Q: What are the two sequences?

A: The target is an HAD family hydrolase, or possibly one domain of it, from a Thermoprotei archaeon: MLFEYSRVYVFDIDGVLVDVRDKIRAVMEELGVYAKDPRDLDIKTRSKFWKLFLSEEYIIYDKPRQVGIDLLLDRIEKGHVAIVTGRPASLKRATLRELKDYGVPVSKISFFFRRREDFRKDYEVKFEIIKSLKNVLEVHDDSIEVLEYLARFLKNTKLYLHFDDSFTLFTNKSASLKEPRV

The starting binder is a nanobody, numbered sequentially rather than by an antibody scheme: QVQLQESGGGLVQAGGSLTLSCAVSGLTLSDLAMGWFRQAPGKEREFVAAIIVILGLTYYTDSVKGRFTISRDNAKNTVFLQMNSLKPEDTAVYYCAAGVGYSLGSATEEEDYDYWGQGTQVTVSS

Predicted structure:
């Protein structure tokens, strides 16, 4: 039995396996602001948004995103699945419980979280992890910024952009079809 | 049921060597961060060595670098701690730990680990 995985499939959590639209709405309401995209908030309010959004308190607003979960379940039959998330390690146990409840076979998956107190951009954290993996065939993310960054370095990896209840192979033209998400 | 079983502890003369083993059941080793911690009498438990198994990425506390080596055998679902050039101050109960979900550069803290073994005694005589 081989120890090295010959086929690795990488999945983000938020916006891929988890529908976070209700959570975004709940945090915006708590902050008393009207915006659909946290990027439209001023810097100070945006910082408060991410603090609440990435807290265990707001996980109750998460819902399964079946399109992403079904893809993950298909890929786990074809190779190894690694989850690479910008969620902090402080959310590890709540996140694993949530995904298990959604039917994700957490005991068969490698999970990479952001270090506690790591405030780098999502694309920096995710690239560091993905670069350390071998034989990565696909990356699934809902962030155009992340996928644009990865595309500069990962020439032999298929990049998929997730949006709504769908996904598509990432190209510069795919970016014009969807607004960036968290 | 997840279980971690350490073995290979014992009494050894200073300058000697021991190999500790930790057999994992209920989880697939290659998906885990695995760590060794130790607790000397009257002291707090301290980090010794860790490996993020899928990456083969290892970490060591400074006092054991160059003397201890963490390794794995995925087919046996087992990690090892090879301890060479043992010193009396290495005397402790050694614990194996497993973490589901991990971060690069943070496998050295007890809070990063979800499952713990019962420990194995290592005693180094002068």
């Amino acid at each position: 039995m081989l120890f090295e995985y010959s086929r690795v499939y990488v999945f983000d959590i938020d916006g891929v396996l988890v529908d976070v639209r209700d959570k975004i709405r709940a945090v915006m309401e708590e902050l008393g602001v009207y915006a659909k995209d946290p990027r439209d908030l001023d810097i100070k309010t945006r910082s408060k948004f991410w603090k609440l959004f990435l807290s265990e308190e707001y996980i109750i607003y998460d819902k399964p995103r079946q399109v992403g979960i079904d893809l993950l379940l298909d890929r786990i039959e074809k190779g190894h699945v690694a989850i690479v998330t910008g969620r902090p390690a402080s959310l590890k146990r709540a996140t694993l419980r949530e995904l298990k409840d959604y039917g994700v076979p957490v005991s068969k998956i490698s999970f990479f979280f952001r270090r506690r107190e790591d405030f780098r951009k999502d694309y920096e954290v995710k690239f560091e992890i993905i670069k350390s993996l071998k034989n990565v065939l696909e990356v699934h993310d809902d962030s155009i910024e992340v996928l644009e960054y990865l595309a500069r370095f990962l020439k032999n990896t298929k990049l998929y952009l997730h949006f709504d209840d769908s996904f598509t192979l990432f190209t510069n033209k795919s970016a014009s079809l969807k607004e960036p998400r968290v | 049921q997840v279980q971690l079983q350490e073995s290979g502890g014992g009494l050894v003369q200073a300058g000697g060597s021991l190999t500790l083993s930790c057999a994992v059941s209920g989880l697939t080793l290659s998906d885990l961060a695995m760590g060794w911690f130790r607790q000397a009498p009257g002291k707090e438990r301290e980090f010794v060595a860790a490996i993020i198994v899928i990456l083969g990425l290892t970490y060591y506390t400074d006092s054991v670098k160059g003397r201890f080596t963490i390794s794995r055998d995925n087919a046996k679902n087992t990690v090892f701690l090879q301890m060479n050039s043992l010193k009396p101050e290495d005397t402790a109960v050694y614990y194996c730990a497993a973490g589901v979900g991990y971060s690069l550069g943070s496998a050295t803290e007890e809070e990063d680990y979800d499952y713990w073994g019962q420990g194995t005694q290592v005693t180094v005589s002068s």

Q: Where does it sit?

A: Its CDR3 runs along the target's F111 to F113 strand and meets the basic residues K92, R93, R115 and R116. CDR1 and CDR2 lie near the target's Y5, S110 and L133. All structures and outcomes here are model predictions, untested by experiment.

Q: Trial 1 is S103G+D112S, in CDR3. Binder S103 hydrogen-bonds to the target's F113 backbone and rests against R115, while binder D112 makes a backbone hydrogen bond to K92 and a salt bridge to R116. Which way would binding move?

A: Sharply downward, most likely. No reliable pose emerges. Losing a hydroxyl and a negative charge may remove two polar anchors. The starting design remains the current lead.

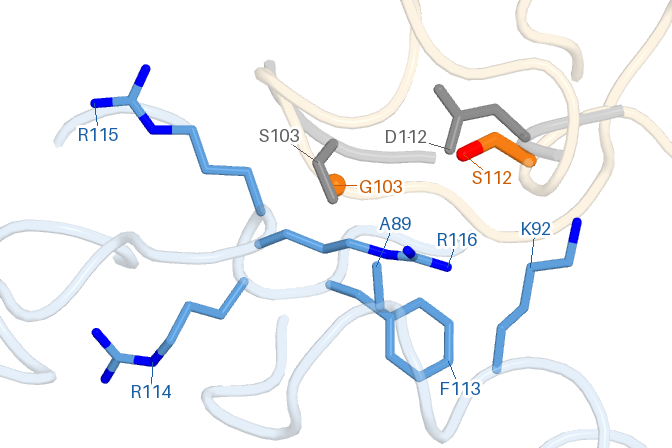
S103G+D112S near target K92, F113, R115 and R116, with old side chains gray, new ones orange and target residues blue. In every panel, a dashed line is a polar contact in that particular model; the text counts only contacts that most of the models share.

Q: Trial 2 is I52V+G99L. Binder I52, in CDR2, has no steady contact, and G99, in CDR3, only grazes target K92. What is the expected outcome?

A: Likely much impaired. The replaced positions touch about what they did before. Elsewhere, binder I54 gains target L133 and binder N74 gains E4, but binder E111 loses R116 and Y113 loses its bond to R93. This suggests an indirect shift of CDR3.

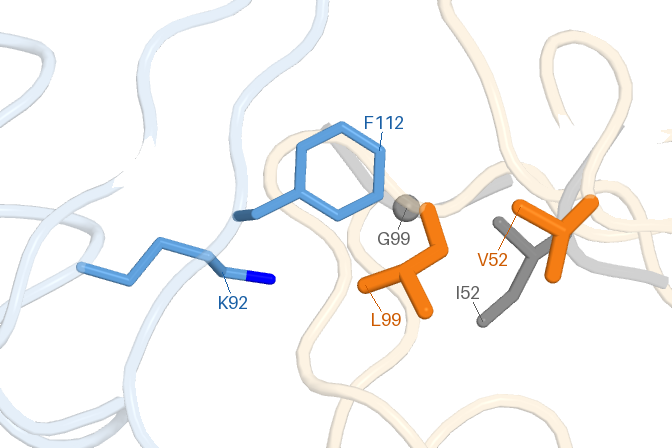
I52V+G99L with target K92 and F112.

Q: Trial 3 is G99D+S103V, changing the glycine beside target K92 and the serine bonded to F113. Does that affect binding?

A: It seems to: predicted binding weakens greatly, with no dependable pose. Valine cannot supply the serine's hydrogen bond, and aspartate may crowd the loop despite the nearby lysine.

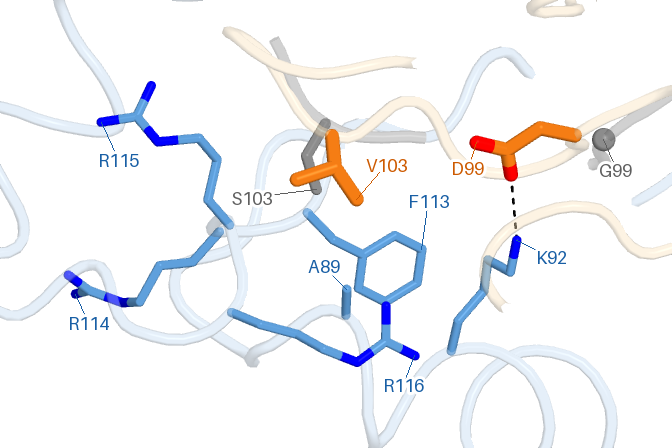
G99D+S103V with target K92, F113 and R115.

Q: Trial 4 is Y102R+D112N. Binder Y102 pairs its backbone with target F111 and F113 and leans on F112; D112 bridges to R116. Would binding get stronger?

A: No, it is predicted to weaken severely, and the placement becomes uncertain. Adding a positive charge while removing a negative one probably suits this basic surface poorly.

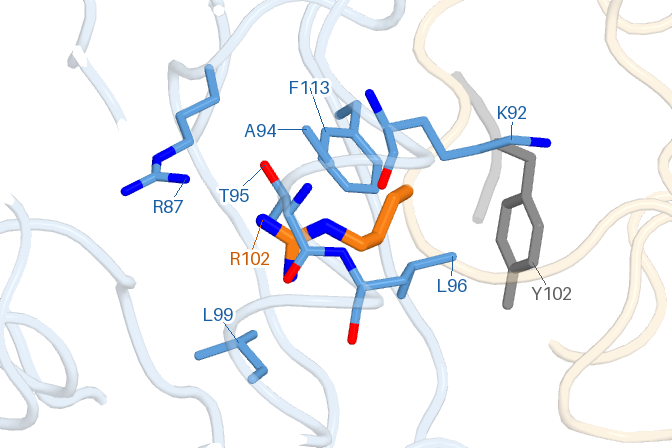
Y102R, with the variant laid onto the earlier pose, near target K92, L96 and F113.

Q: Trial 5 is G99I+Y102R, again beside target K92 and F112. Is binding better, or not?

A: Not. It is predicted to be far worse, without a trustworthy pose. Every replacement of G99 so far adds bulk, so the loop may need glycine's smallness or flexibility, though each comes with another change.

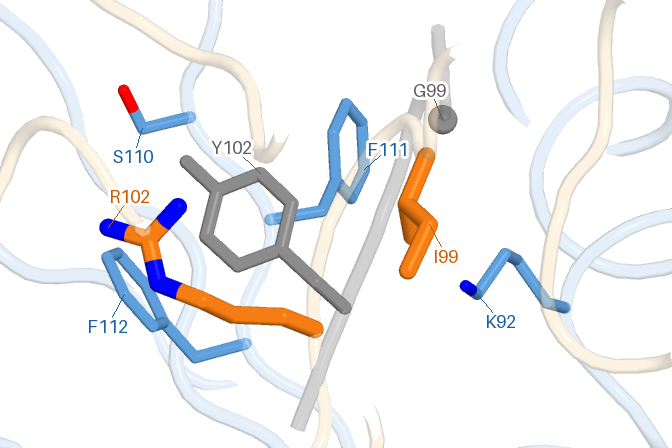
G99I+Y102R with target K92, F111 and F112.

Q: Trial 6 is L55F+G101K. Binder L55, in CDR2, nestles against target F112, S132 and L133, and the G101 backbone bonds to K92. Which direction would binding take?

A: Steeply downward, most likely. The binder finds no clear placement. Lysine could repel target K92, and phenylalanine may be too large for leucine's spot.

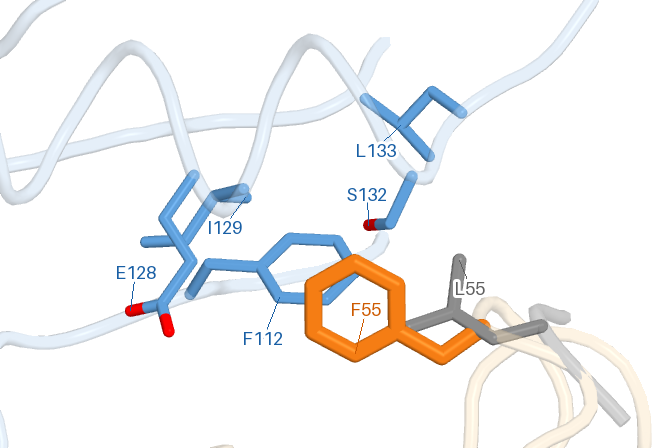
L55F, with the variant laid onto the earlier pose, near target F112, S132 and L133.

Q: Trial 7 is S106E+D112W. Binder S106, in CDR3, touches target R115, and D112 holds K92 and R116. What outcome is expected?

A: Likely far weaker than the current lead, with no settled pose. Glutamate looks suited to R115, but tryptophan puts bulk in place of a salt bridge. Their effects cannot be separated.

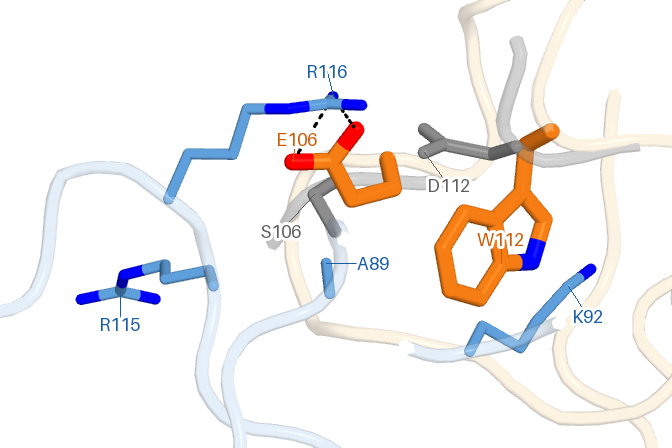
S106E+D112W with target K92, R115 and R116.

Q: Trial 8 is L104V+S106Y. Binder L104 lies against target E128 and I129 and its backbone bonds to R115, which S106 also touches. Does binding change?

A: It seems to: computed binding drops heavily, and no convincing pose remains. Valine may fall short of I129, or tyrosine may crowd the loop.

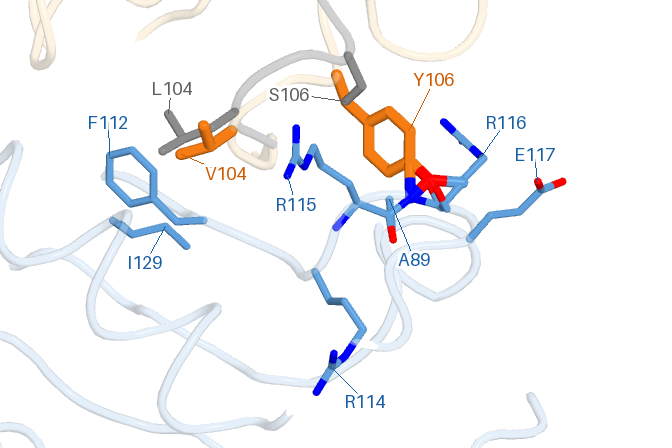
L104V+S106Y with target R115, R116 and I129.

Q: Trial 9 is I54L+S103I. Binder I54, in CDR2, touches target Y5, and S103 bonds to F113. Would this strengthen binding?

A: No, a large weakening is predicted, with the pose unresolved. The leucine swap is chemically mild, so suspicion falls on losing the serine hydroxyl, though that is not isolated.

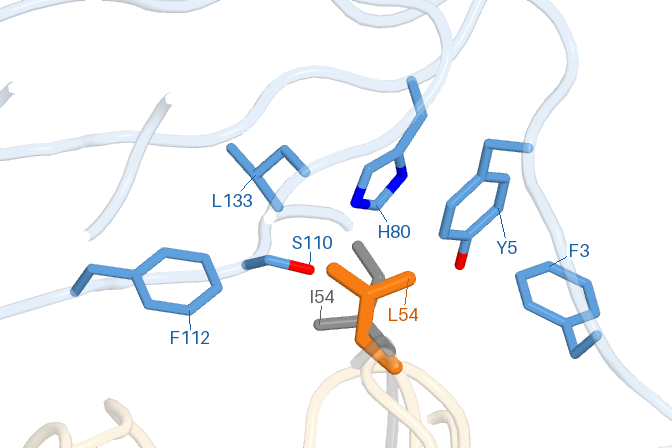
I54L with target F3, Y5, F112 and L133.

Q: Trial 10 is L55I+L104F, changing the binder leucines against target L133 and I129, respectively. Is binding better?

A: No, it is modelled as far worse, with no reliable placement. Both positions stay hydrophobic, so shape may matter as well: isoleucine branches closer to the backbone, and phenylalanine is larger and flat.

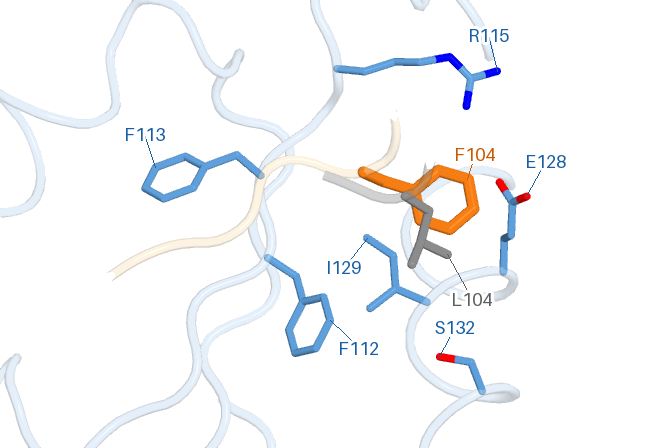
L104F with target F112, E128, I129 and S132.

Q: Trial 11 is L55I+Y102R. Both original side chains rest on target F112. Where would binding go?

A: Far downward, most likely, and the pose is again uncertain. Altering both partners of F112 may loosen the packing around its ring.

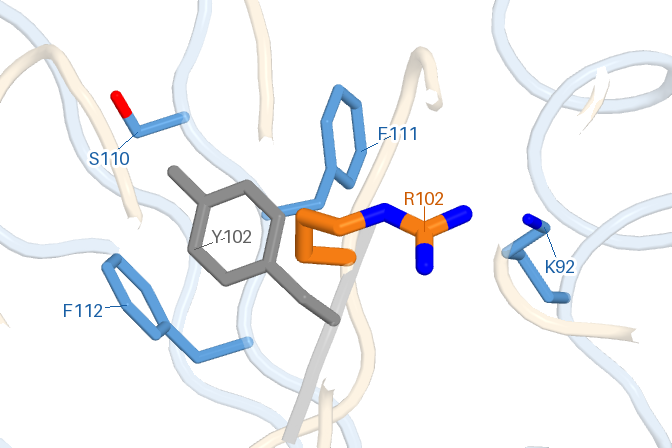
Y102R with target K92, S110, F111 and F112.

Q: Trial 12 is I54W alone, at the binder isoleucine touching target Y5. What is the expected outcome?

A: Likely improved. Tryptophan keeps Y5 and reaches target F3, V8, H80, A82, S110, F112 and L133, while binder S30 gains F3. The broad indole ring appears to fill a largely hydrophobic pocket that isoleucine leaves open. This replacement earns the credit by itself, and the variant becomes the current lead.

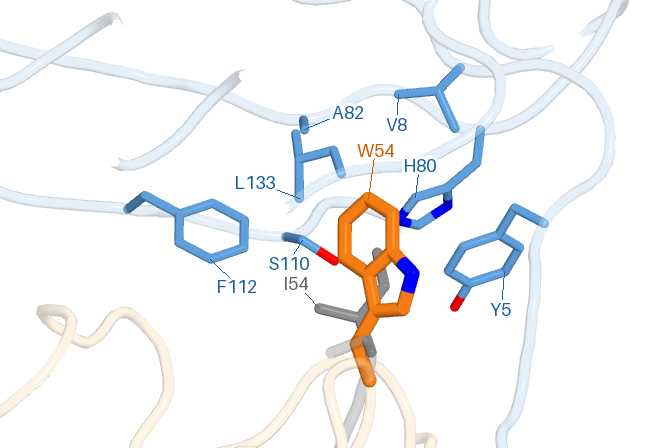
I54W with target Y5, V8, H80, A82, F112 and L133.

Q: Trial 13 is W54I+S103P. Binder W54 occupies that pocket, and S103 now bonds to the backbones of target F113 and R114. Is binding affected?

A: It seems so: predicted binding weakens greatly, and no credible pose survives. This variant is simply the starting design with S103P. Since that design has a pose with I54, proline looks harmful in itself, perhaps by removing the hydroxyl and constraining the backbone.

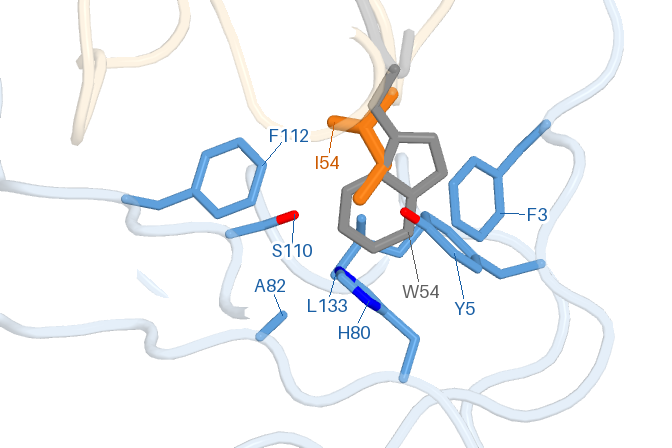
W54I with target F3, Y5, H80, F112 and L133.

Q: Trial 14 is D31A+G105F. Binder D31, in CDR1, hydrogen-bonds to target Y5, H80 and S110, and G105, in CDR3, brushes R115. Would binding get stronger?

A: No, it is expected to weaken. Alanine only skims Y5, I109 and S110. Phenylalanine gains target E128, but binder S103 loses its R114 bond. Reduced contact at 31 or bulk at 105 could be responsible.

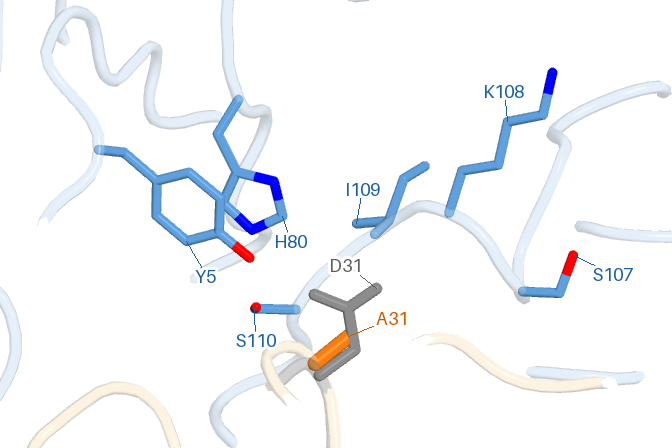
D31A with target Y5, H80, I109 and S110.

Q: Trial 15 is S106P+A107S. Binder S106 touches target R115, while A107 has no steady contact. Is binding better, or not?

A: Better, yes, by prediction. Neither new residue holds a steady contact, binder S103 loses its R114 bond, and L104 loses a contact with target F112. The contacts do not explain the gain, though proline might stiffen CDR3 in a useful shape. Both replacements join the current lead.

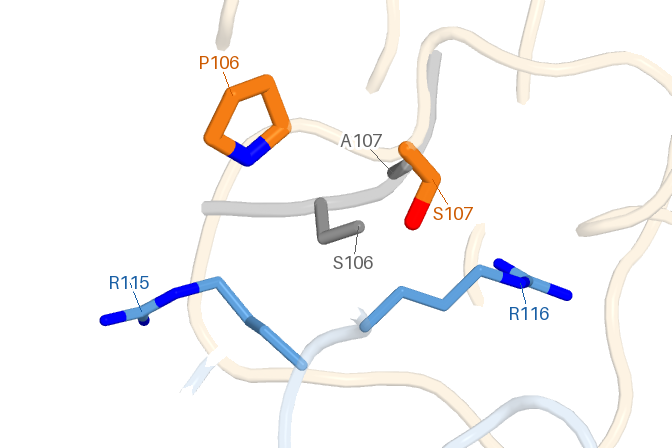
S106P+A107S with target R115 and R116.

Q: Trial 16 is D31T+E111Q. Binder D31 now bonds to target Y5 and S110, and E111, in CDR3, forms a salt bridge with R116. Which way would binding move?

A: Upward, most likely. Threonine gives up those hydrogen bonds and lies against target I109, plausibly helped by its methyl group. Glutamine still touches R116, without the salt bridge. Those polar bonds appear dispensable, though neither replacement can be credited alone. Both are carried forward.

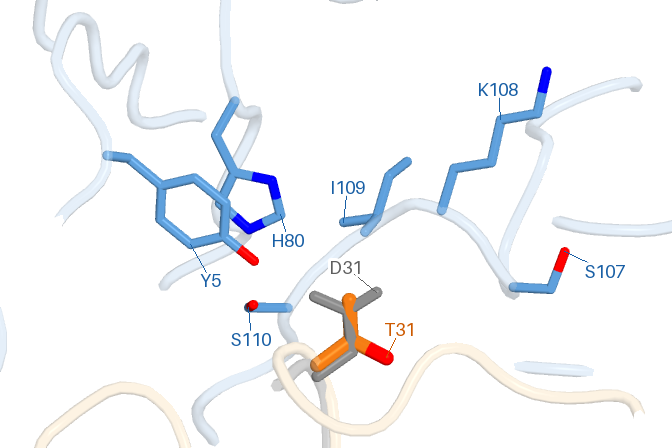
D31T with target Y5, H80, I109 and S110.

Q: Trial 17 is S30G+Y102R. Binder S30, in CDR1, touches target F3 and bonds to Y5; Y102 pairs with the strand and covers F112. What is expected?

A: Likely much impaired. Glycine only grazes Y5 and S110. Arginine keeps the backbone pairing but loses the F112 packing. Binder S103 also loses its F113 bond, while binder R72 gains one to the target's M1 backbone. Every variant carrying Y102R fares badly, which suggests the aromatic ring matters, although it is never replaced alone.

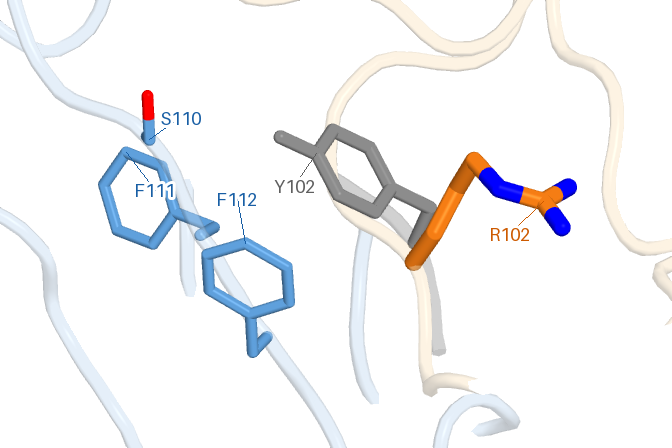
Y102R with target S110, F111 and F112.

Q: Trial 18 is W54S+L55Q. Binder W54 fills the pocket, and L55 lies on target F112, S132 and L133. Does this affect binding?

A: It seems to: predicted binding falls sharply, leaving no dependable pose. Polar side chains probably cannot replace this hydrophobic packing. The current lead stands.

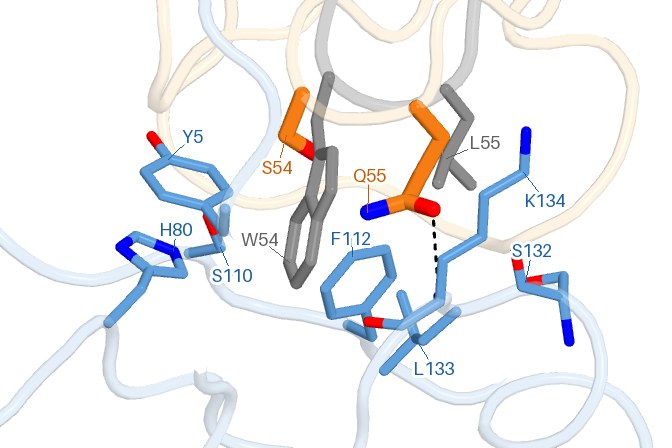
W54S+L55Q with target Y5, H80, F112, S132 and L133.

Q: Which design comes out best overall?

A: The one from trial 16, carrying D31T+I54W+S106P+A107S+E111Q. It is predicted to bind far better than the start, with a confidently modelled interface: QVQLQESGGGLVQAGGSLTLSCAVSGLTLSTLAMGWFRQAPGKEREFVAAIIVWLGLTYYTDSVKGRFTISRDNAKNTVFLQMNSLKPEDTAVYYCAAGVGYSLGPSTEEQDYDYWGQGTQVTVSS

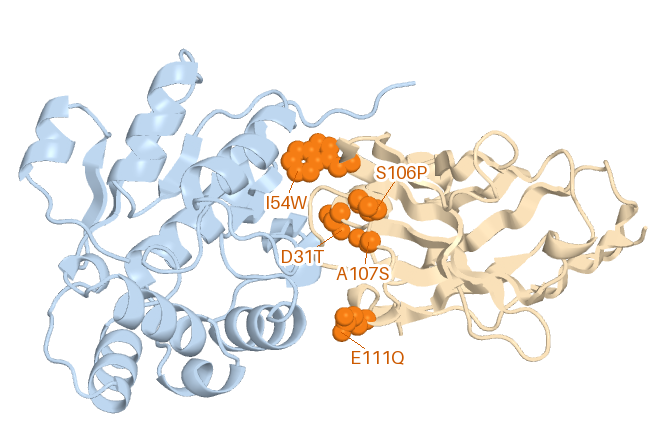
The whole final complex, target pale blue and binder pale orange, with side chains that differ from the start as orange spheres.

Q: What does this target want from a binder?

A: The predictions most clearly favor a large aromatic at binder position 54, filling the pocket lined by target Y5, V8, H80, A82, F112 and L133, with leucine beside it at 55. In CDR3 they favor Y102 pairing with the strand and covering F112, a small hydroxyl side chain at 103 bonding to F113, and leucine at 104 against E128 and I129. The binder's acidic D112 and D114 complement target R116, K92 and R93, though D114 is never varied.

At the edges, they favor keeping binder S30 against target Y5, and adding T31 with Q111 and P106 with S107, each supported only as a pair.

They argue against proline at 103 and, on evidence from paired replacements, against bulk at 99, positive charge at 101 or 102, losing the serine at 103 or the aspartate at 112, reshaping the leucines at 55 and 104, and making 54 and 55 polar.